# Shaping an antibody against a DUF5678 protein

An aspartate on a target helix, met by serines and an arginine from the antibody, marks this site on a DUF5678 domain-containing protein from the Microgenomates group.

Target sequence, possibly a single domain: MLIRVITMKDNTDKLIDKLLSGKAAKKYQGKQVVIIAGKAHILPDNDKASVELVNKLEKKYPKQIPHLLFVPRPETYIL

Starting antibody Fv: VH: EVQLVESGGGLVQPGGSLRLSCAASGFTVSLYWIHWVRQAPGKGLEWVAATLPLYSRTTYADSVKGRFTISADTSKNTAYLQMNSLRAEDTAVYYCARSGDKSPNGMLYWGQGTLVTVSS VL: DIQMTQSPSSLSASVGDRVTITCRASQSVSLLLAWYQQKPGKAPKLLIYSATYLGSGVPSRFSGSRSGTDFTLTISSLQPEDFATYYCQQSRSGYTFGQGTKVEIK

The two are predicted to dock like this:
């Protein structure tokens, strides 16, 4: 349970940094994203489909904590 | 217009229970992170609990785990904070707050607060 | 829980001053940090989310930045309505607030 997940935590923080720093790839911009097991998954615009995807990912990675984000569009960045 | 209105605060003795309500309007409560945040008189903000009902997720501050339960009733568009085994240090104004989107990017909308006083 | 330490606890400043408030996390919170303004008797108001993004309707004199686990809120030219208490809040693990920084009229 306290098995070394330090590498996976580093990947999660790097993903969060990239998604929220204004450097997110276009496909993520303006999207809701779930990060689990060091990978980012775009949530569909349909609530039912989003819940199904998150549930599927939690079943696939039952010991991993999902992290839900909204990725801002670059035009909301303040210079 | 998004609004959150807290209610249910009052005077309660130590060891007692109280249920706070957060009535939401202008949005569907199950689709957003709903938080309870408290502020003791003259003190700073303390996060208490959060729920995202659509995903059946709840989280609690260590100071309230096992005593408080956050929940939501979609049919009433209302979130709740059930507070049990109350202590003097739980005395505070309790705010309900909603995230801006379906993620924890900040607490954009806040209610006016409801006062809970735990005193003999 | 992740601890958030704000400094200073209070400061006095004049209208027009540049004000800087810092917040340090006890461990990495990535960019998951928000800043709030609170005036006496009022609910907090979101100023900055995700460390650097300005909240809706918030004046552009407010800005946020991050260096590692150190976060900064800057008010470029303090206005009369900016005298308030400011809080940072991490959302990486739980939702811990800093203890607050009171900005007072000099």
């Amino acid at each position: 349970m306290l098995i070394r997940v330090i590498t996976m935590k580093d990947n999660t923080d790097k993903l969060i940094d990239k998604l929220l720093s204004g450097k997110a790839a276009k496909k993520y911009q303006g999207k809701q994203v779930v990060i689990i097991a060091g990978k980012a998954h775009i949530l569909p615009d349909n609530d039912k489909a989003s819940v199904e995807l998150v549930n599927k990912l939690e079943k696939k990675y039952p010991k991993q904590i999902p992290h839900l984000l909204f990725v801002p569009r670059p035009e909301t960045y303040i210079l | 217009e998004v609004q959150l209105v807290e209610s249910g605060g009052g005077l309660v003795q130590p060891g007692g229970s109280l249920r706070l309500s957060c009535a939401a309007s202008g949005f569907t409560v199950s689709l957003y992170w709903i938080h309870w945040v408290r502020q003791a008189p003259g003190k700073g903000l303390e996060w208490v609990a959060a729920t995202l009902p659509l995903y059946s997720r709840t989280t609690y501050a260590d100071s309230v785990k096992g005593r408080f339960t956050i929940s939501a009733d979609t049919s009433k568009n209302t979130a709740y904070l059930q507070m049990n085994s109350l202590r003097a240090e739980d005395t505070a104004v309790y705010y309900c707050a909603r995230s801006g989107d379906k993620s924890p990017n900040g607490m954009l909308y806040w209610g006016q607060g409801t006062l809970v006083t735990v005193s003999s | 829980d992740i601890q958030m330490t704000q400094s200073p606890s209070s400061l006095s400043a004049s209208v027009g001053d540049r004000v800087t408030i810092t917040c340090r996390a006890s461990q990495s919170v990535s960019l998951l940090l928000a800043w709030y303004q609170q005036k006496p008797g009022k609910a907090p108001k979101l100023l900055i989310y995700s460390a650097t993004y300005l909240g809706s309707g918030v004046p552009s004199r407010f800005s946020g930045s991050r260096s590692g686990t150190d976060f900064t809120l800057t008010i470029s030219s303090l206005q009369p309505e900016d005298f308030a208490t400011y809080y940072c809040q991490q959302s990486r693990s739980g939702y811990t607030f800093g203890q607050g920084t009171k900005v007072e009229i000099k």

All structures and outcomes here are computed, so experiments might show different effects. Numbering is sequential along each chain. Antibody residues carry VH or VL, and all others belong to the target. Each round mutates the best design so far, called the reference.

## VH loops and VL CDR2

Round 1. VH Tyr55 lies against Ser50, Val51, Val54 and Leu68, and VH Pro104 grazes Leu68. What happens with arginine and phenylalanine, respectively, in their place?

Result: The design ranks far worse. Arginine pairs with Glu58 but leaves Ser50 and Val51, while phenylalanine makes little contact. Lost packing may be responsible, though either mutation could contribute.

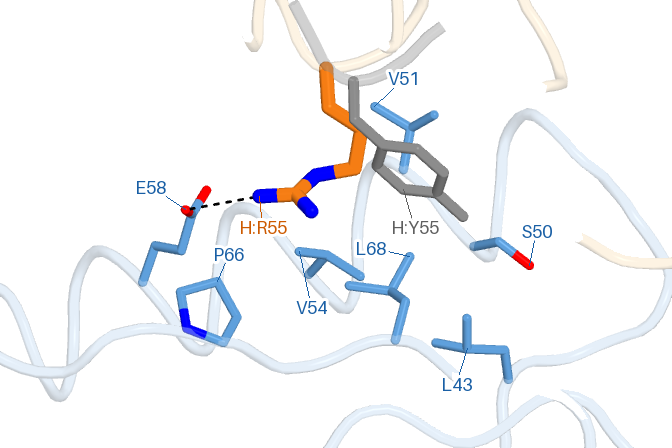
Arginine (orange) in place of VH Tyr55 (gray), with target Val51, Val54, Glu58 and Leu68 (blue). Dashes in these pictures mark polar contacts in a single prediction; the discussion ignores those that don't recur across predictions.

Round 2. What about phenylalanine in place of VH Tyr55, on that same patch?

Result: Predicted binding is essentially unchanged. The ring keeps the same partners, suggesting the hydroxyl is dispensable.

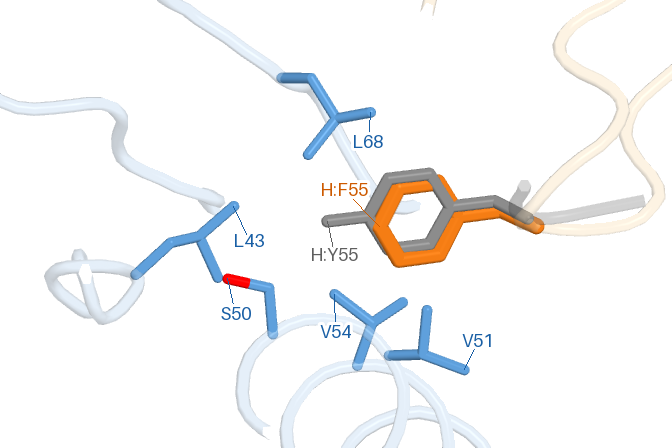
Phenylalanine in place of VH Tyr55, with Ser50, Val51, Val54 and Leu68.

Round 3. VH Leu31 grazes Asp47. VL Tyr53 hydrogen-bonds to the Leu20 and Gly22 backbones and contacts Leu20, Pro72, Thr76 and Tyr77. How do valine in place of VH Leu31 and phenylalanine in place of VL Tyr53 fare?

Result: The pair is predicted to be tolerated, without gain. Valine still grazes Asp47, and phenylalanine keeps only Pro72 and Tyr77, so those hydrogen bonds seem to add little.

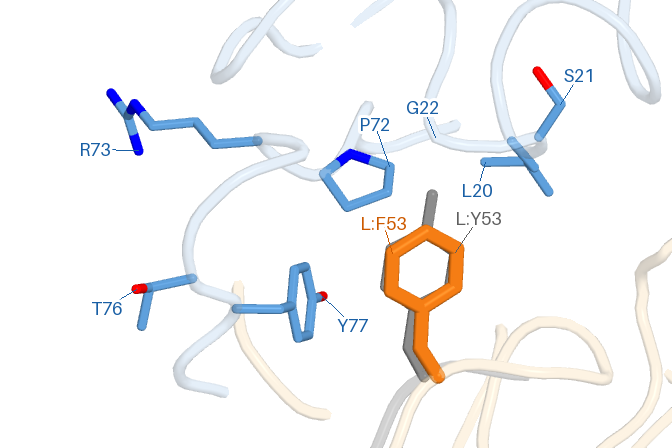
Phenylalanine in place of VL Tyr53, with Leu20, Gly22, Pro72 and Tyr77.

## The Asp13 helix and the Pro66 region

Round 4. VL Leu31 contacts Asp17, Leu20 and Ser21, while VL Arg92 salt-bridges Asp13 and touches Ile16. What follows from glycine and tyrosine, respectively, in their place?

Result: The predicted effect is negative. Tyrosine hydrogen-bonds to Lys9 and Asp13, but glycine hardly reaches the helix, and losing leucine's packing is a plausible cost.

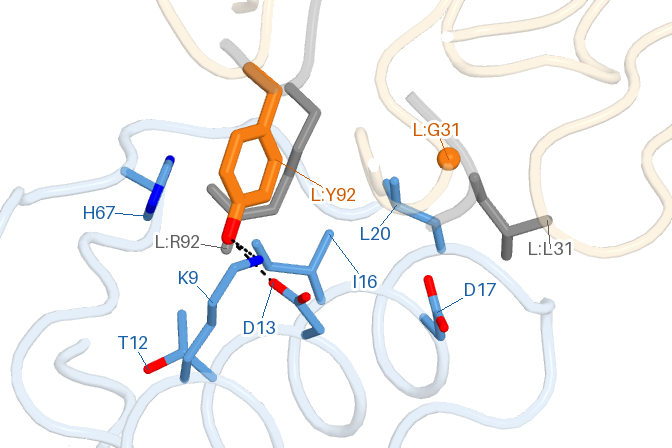
Glycine and tyrosine in place of VL Leu31 and VL Arg92, with Lys9, Asp13, Asp17 and Leu20.

Round 5. What does aspartate do in place of VL Ser28, which hydrogen-bonds to Asp13?

Result: Predicted binding is sharply reduced. No reliable bound arrangement emerges, so repulsion from the likewise negative Asp13 is only an inference.

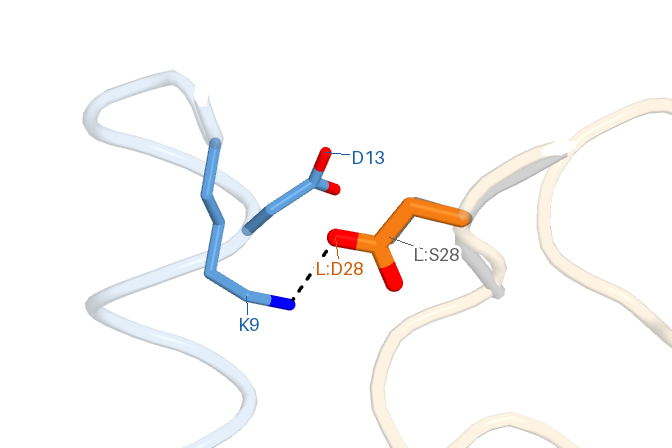
Aspartate in place of VL Ser28, with Lys9 and Asp13.

Round 6. VH Arg57 hydrogen-bonds to the Pro66 backbone. How does glycine fare in its place?

Result: It ranks worse. Glycine has no stable contact, and the bridge from VH Lys102 to Asp47 also disappears, perhaps because a more flexible loop unsettles its neighbours.

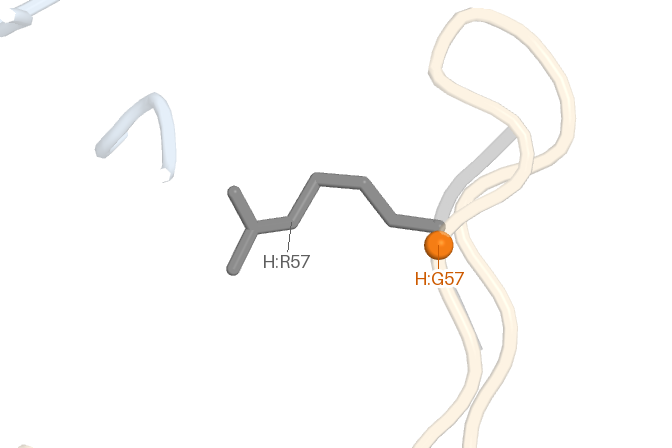
Glycine in place of VH Arg57, with the old binder laid onto the new pose.

Round 7. VL Leu32 nestles among Ile16, Leu20, His67 and Leu69. What happens with phenylalanine in its place?

Result: The mutation is predicted to be very damaging. The complex cannot be modelled with confidence; the rigid ring may be too bulky for this space between helix and strand.

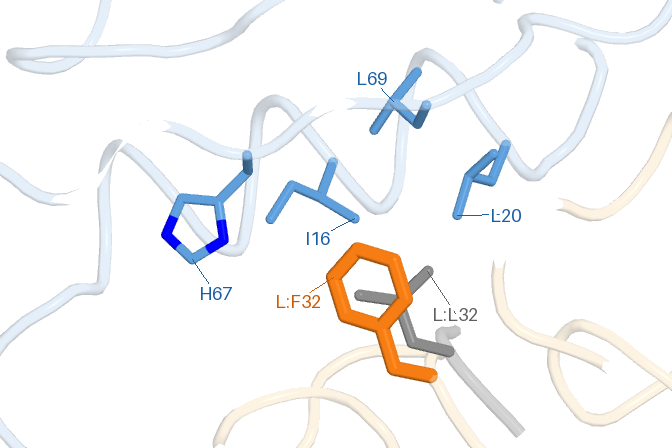
Phenylalanine in place of VL Leu32, with Ile16, Leu20, His67 and Leu69.

Round 8. VL Ser30 touches Asp13 and Ile16, hydrogen-bonding to Asp17 and the Asp13 backbone. What does alanine do in its place?

Result: Predicted binding is improved, and this becomes the reference. Alanine loses the hydrogen bonds but still rests against Asp13 and Ile16. Possibly those bonds did not repay the cost of stripping water from the hydroxyl.

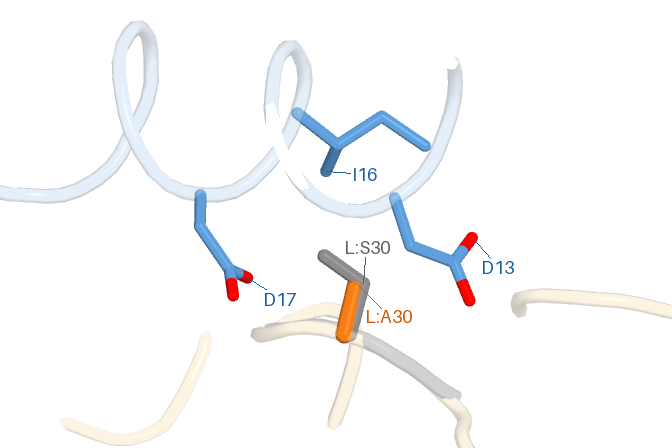
Alanine in place of VL Ser30, with Asp13, Ile16 and Asp17.

Round 9. On its own, what does tyrosine do in place of VL Arg92, the partner of Asp13 and Ile16?

Result: It ranks about the same and is not kept. Hydrogen bonds to Lys9 and Asp13, with packing against His67, apparently offset the lost salt bridge. This points to glycine as the cost in round 4.

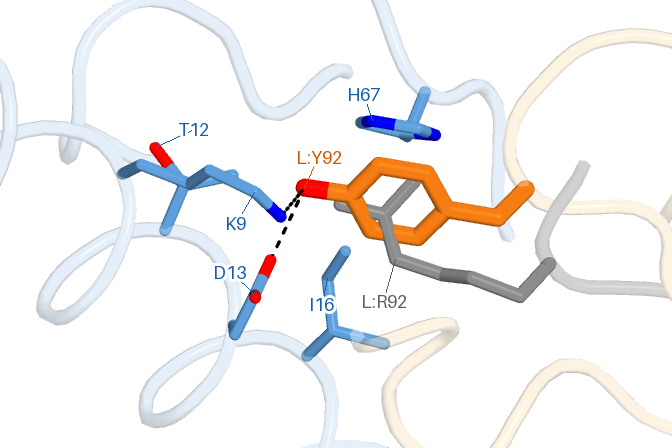
Tyrosine in place of VL Arg92, with Lys9, Asp13 and His67.

Round 10. VH Ser103 contacts Leu69 and Phe70, and VL Leu32 now rests on Ile16. How do alanine and phenylalanine, respectively, fare in their place?

Result: The predicted effect is strongly negative, with no trustworthy pose. Phenylalanine alone did likewise in round 7, so alanine's effect remains unknown.

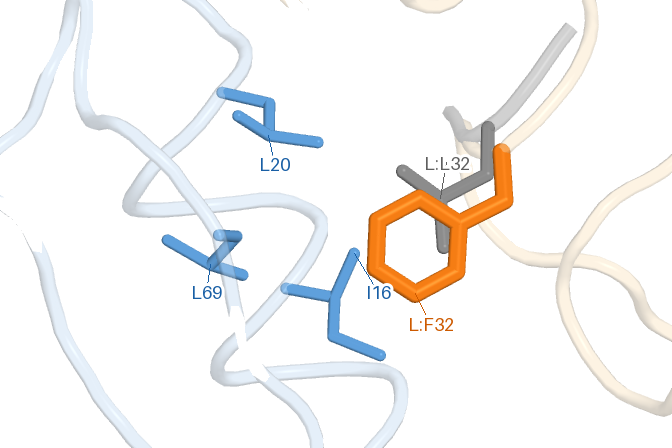
Phenylalanine in place of VL Leu32, with Ile16, Leu20 and Leu69.

Round 11. VL Ser28 hydrogen-bonds to Asp13, and VL Tyr53 spans Leu20, Gly22, Pro72, Thr76 and Tyr77. What about leucine in place of each?

Result: Predicted binding is about unchanged, and the reference stays. VL Leu28 skims Asp10 and Asp13, while VL Leu53 keeps only Tyr77. Neither original side chain appears essential, which supports charge as the problem in round 5.

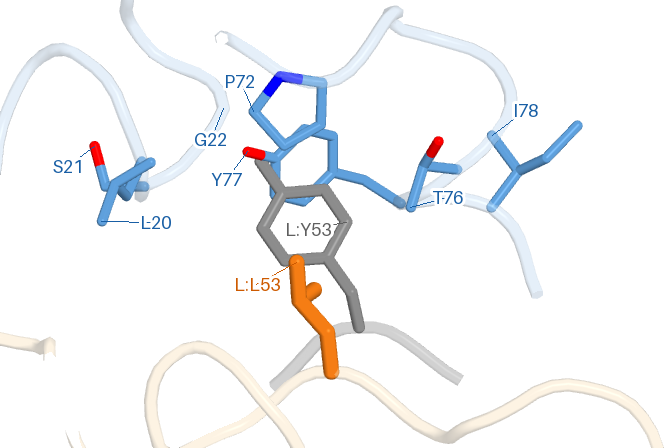
Leucine in place of VL Tyr53, with Leu20, Pro72 and Tyr77.

Round 12. VL Leu31 lies against Asp17, Leu20 and Ser21, its backbone bonded to Asp17. What does histidine do in its place?

Result: It ranks far worse. Histidine adds a hydrogen bond to Asp17 and loses Ser21. These contacts hardly explain the drop, though a polar ring may suit Leu20 poorly.

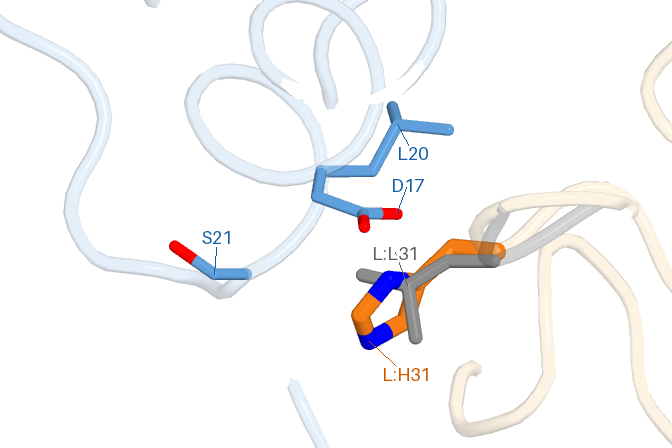
Histidine in place of VL Leu31, with Asp17, Leu20 and Ser21.

## Around VH CDR2

Round 13. VH Arg57 now only brushes Pro66. What happens with proline in its place?

Result: Predicted binding is greatly reduced. Proline makes no lasting contact, but little was there to lose, so altered loop geometry is the likelier cause.

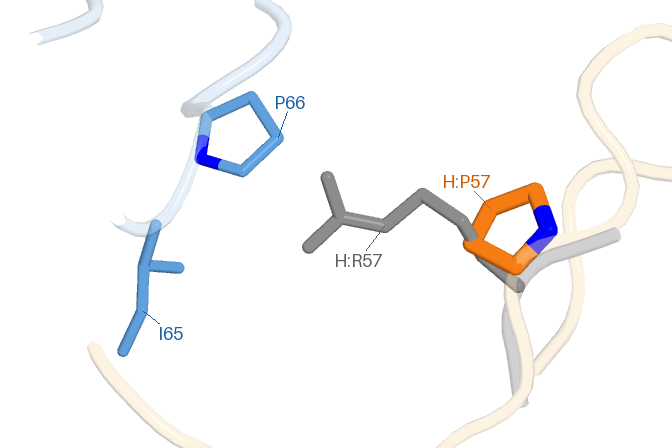
Proline in place of VH Arg57, with Ile65 and Pro66.

Round 14. VH Tyr55 covers Val51, Val54 and Leu68, while VH Asn105 skims Leu20 and Leu69. What follows from asparagine and arginine, respectively, in their place?

Result: Together they are predicted to be highly damaging. The pose shifts: VH Asn55 meets Lys59 and the backbone of target Asn55, while arginine brushes Ile65 and Pro66. As in round 1, removing the ring from a hydrophobic patch is a likely cause, though not isolated.

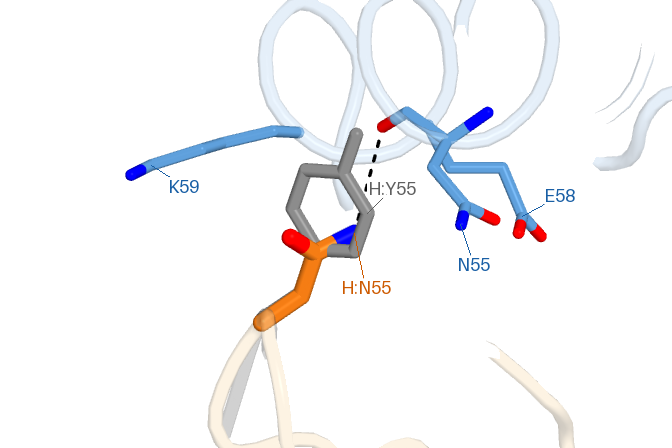
Asparagine in place of VH Tyr55, with target Asn55, Glu58 and Lys59, and the old binder laid onto the new pose.

## The CDR3 loops and their neighbours

Round 15. VH Pro104 grazes Leu68, and VL Thr52 grazes Tyr77 and Ile78. How do leucine and serine, respectively, fare in their place?

Result: The predicted effect is positive, and both enter the reference. Leucine settles against Leu68, serine only skims Tyr77, and VL Tyr49 and VL Ser50 gain contact with Pro72 and Leu20. Added hydrophobic packing may explain this, but neither mutation is tested alone.

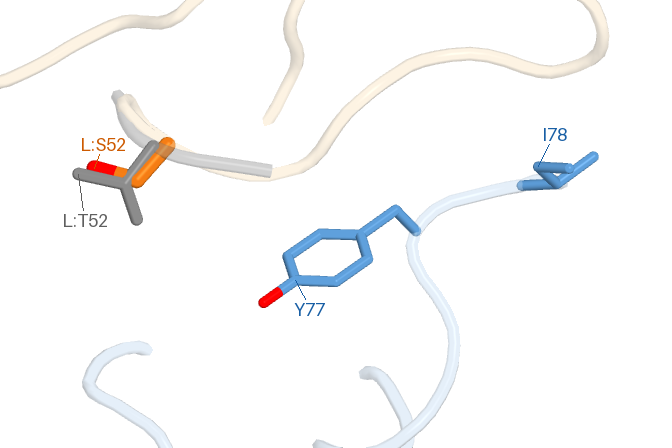
Serine in place of VL Thr52, with Tyr77 and Ile78.

Round 16. VL Leu31 now contacts Asp17 and Leu20, and VL Arg92 bridges to Asp13. What do glycine and tyrosine, respectively, do in their place on this reference?

Result: The design ranks far worse. Tyrosine engages Lys9, Asp13, Ile16 and His67, but glycine retains only the backbone bond to Asp17, again implicating lost leucine packing.

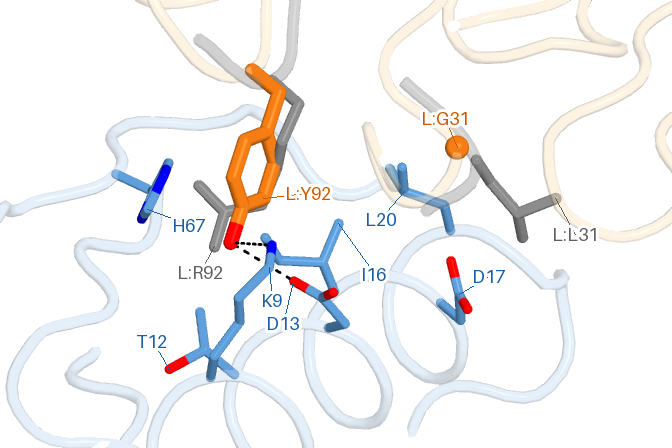
Glycine and tyrosine in place of VL Leu31 and VL Arg92, with Asp13, Asp17, Leu20 and His67.

Round 17. What about alanine in place of VH Gly106, which has no stable target contact, with tyrosine in place of VL Arg92, the partner of Asp13?

Result: The predicted effect is roughly neutral, and neither is kept. Alanine stays clear of the target, and tyrosine again meets Lys9, Asp13, Ile16 and His67, apparently an even trade for the salt bridge.

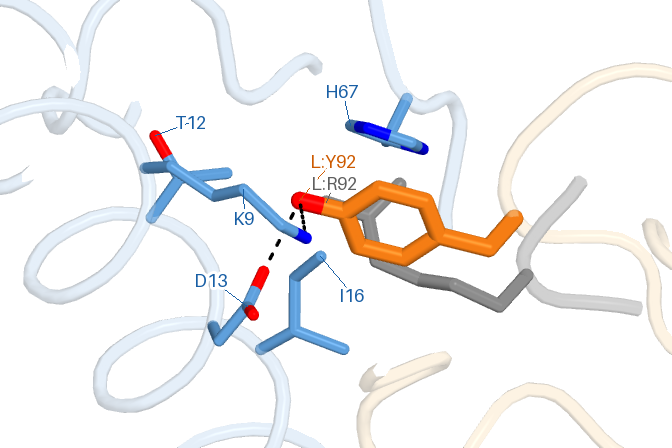
Tyrosine in place of VL Arg92, with Lys9, Asp13, Ile16 and His67.

## The whole interface

The best design comes from round 15 and ranks far better than the start, with a confidently predicted interface. It carries alanine in place of VL Ser30, serine in place of VL Thr52 and leucine in place of VH Pro104.

Final sequence: VH: EVQLVESGGGLVQPGGSLRLSCAASGFTVSLYWIHWVRQAPGKGLEWVAATLPLYSRTTYADSVKGRFTISADTSKNTAYLQMNSLRAEDTAVYYCARSGDKSLNGMLYWGQGTLVTVSS VL: DIQMTQSPSSLSASVGDRVTITCRASQSVALLLAWYQQKPGKAPKLLIYSASYLGSGVPSRFSGSRSGTDFTLTISSLQPEDFATYYCQQSRSGYTFGQGTKVEIK

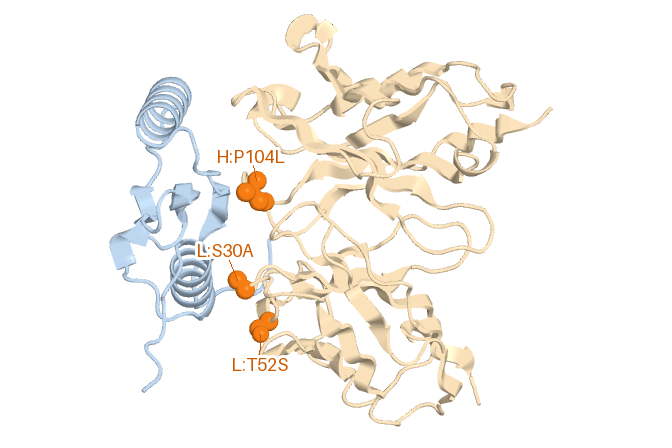
The final complex, target pale blue and binder pale orange, with side chains changed from the start as orange spheres.

Along the Asp13 helix, the predictions favor nonpolar side chains of fitting size: small VL Ala30 against Ile16, VL Leu31 against Leu20, and VL Leu32 between Ile16 and His67. Salt bridges join VL Arg66 (never varied) to Asp17 and VL Arg92 to Asp13, although tyrosine can replace the latter arginine.

Over Val51, Val54 and Leu68, they favor an aromatic ring at VH 55, either tyrosine or phenylalanine, probably helped by VH Leu104. VL 53 appears more permissive, accepting phenylalanine or leucine.

The predictions argue against aspartate at VL 28, glycine or histidine at VL 31, phenylalanine at VL 32, glycine or proline at VH 57, and probably polar, nonaromatic residues at VH 55. Overall, they favor well-fitted hydrophobic packing over extra hydrogen bonds.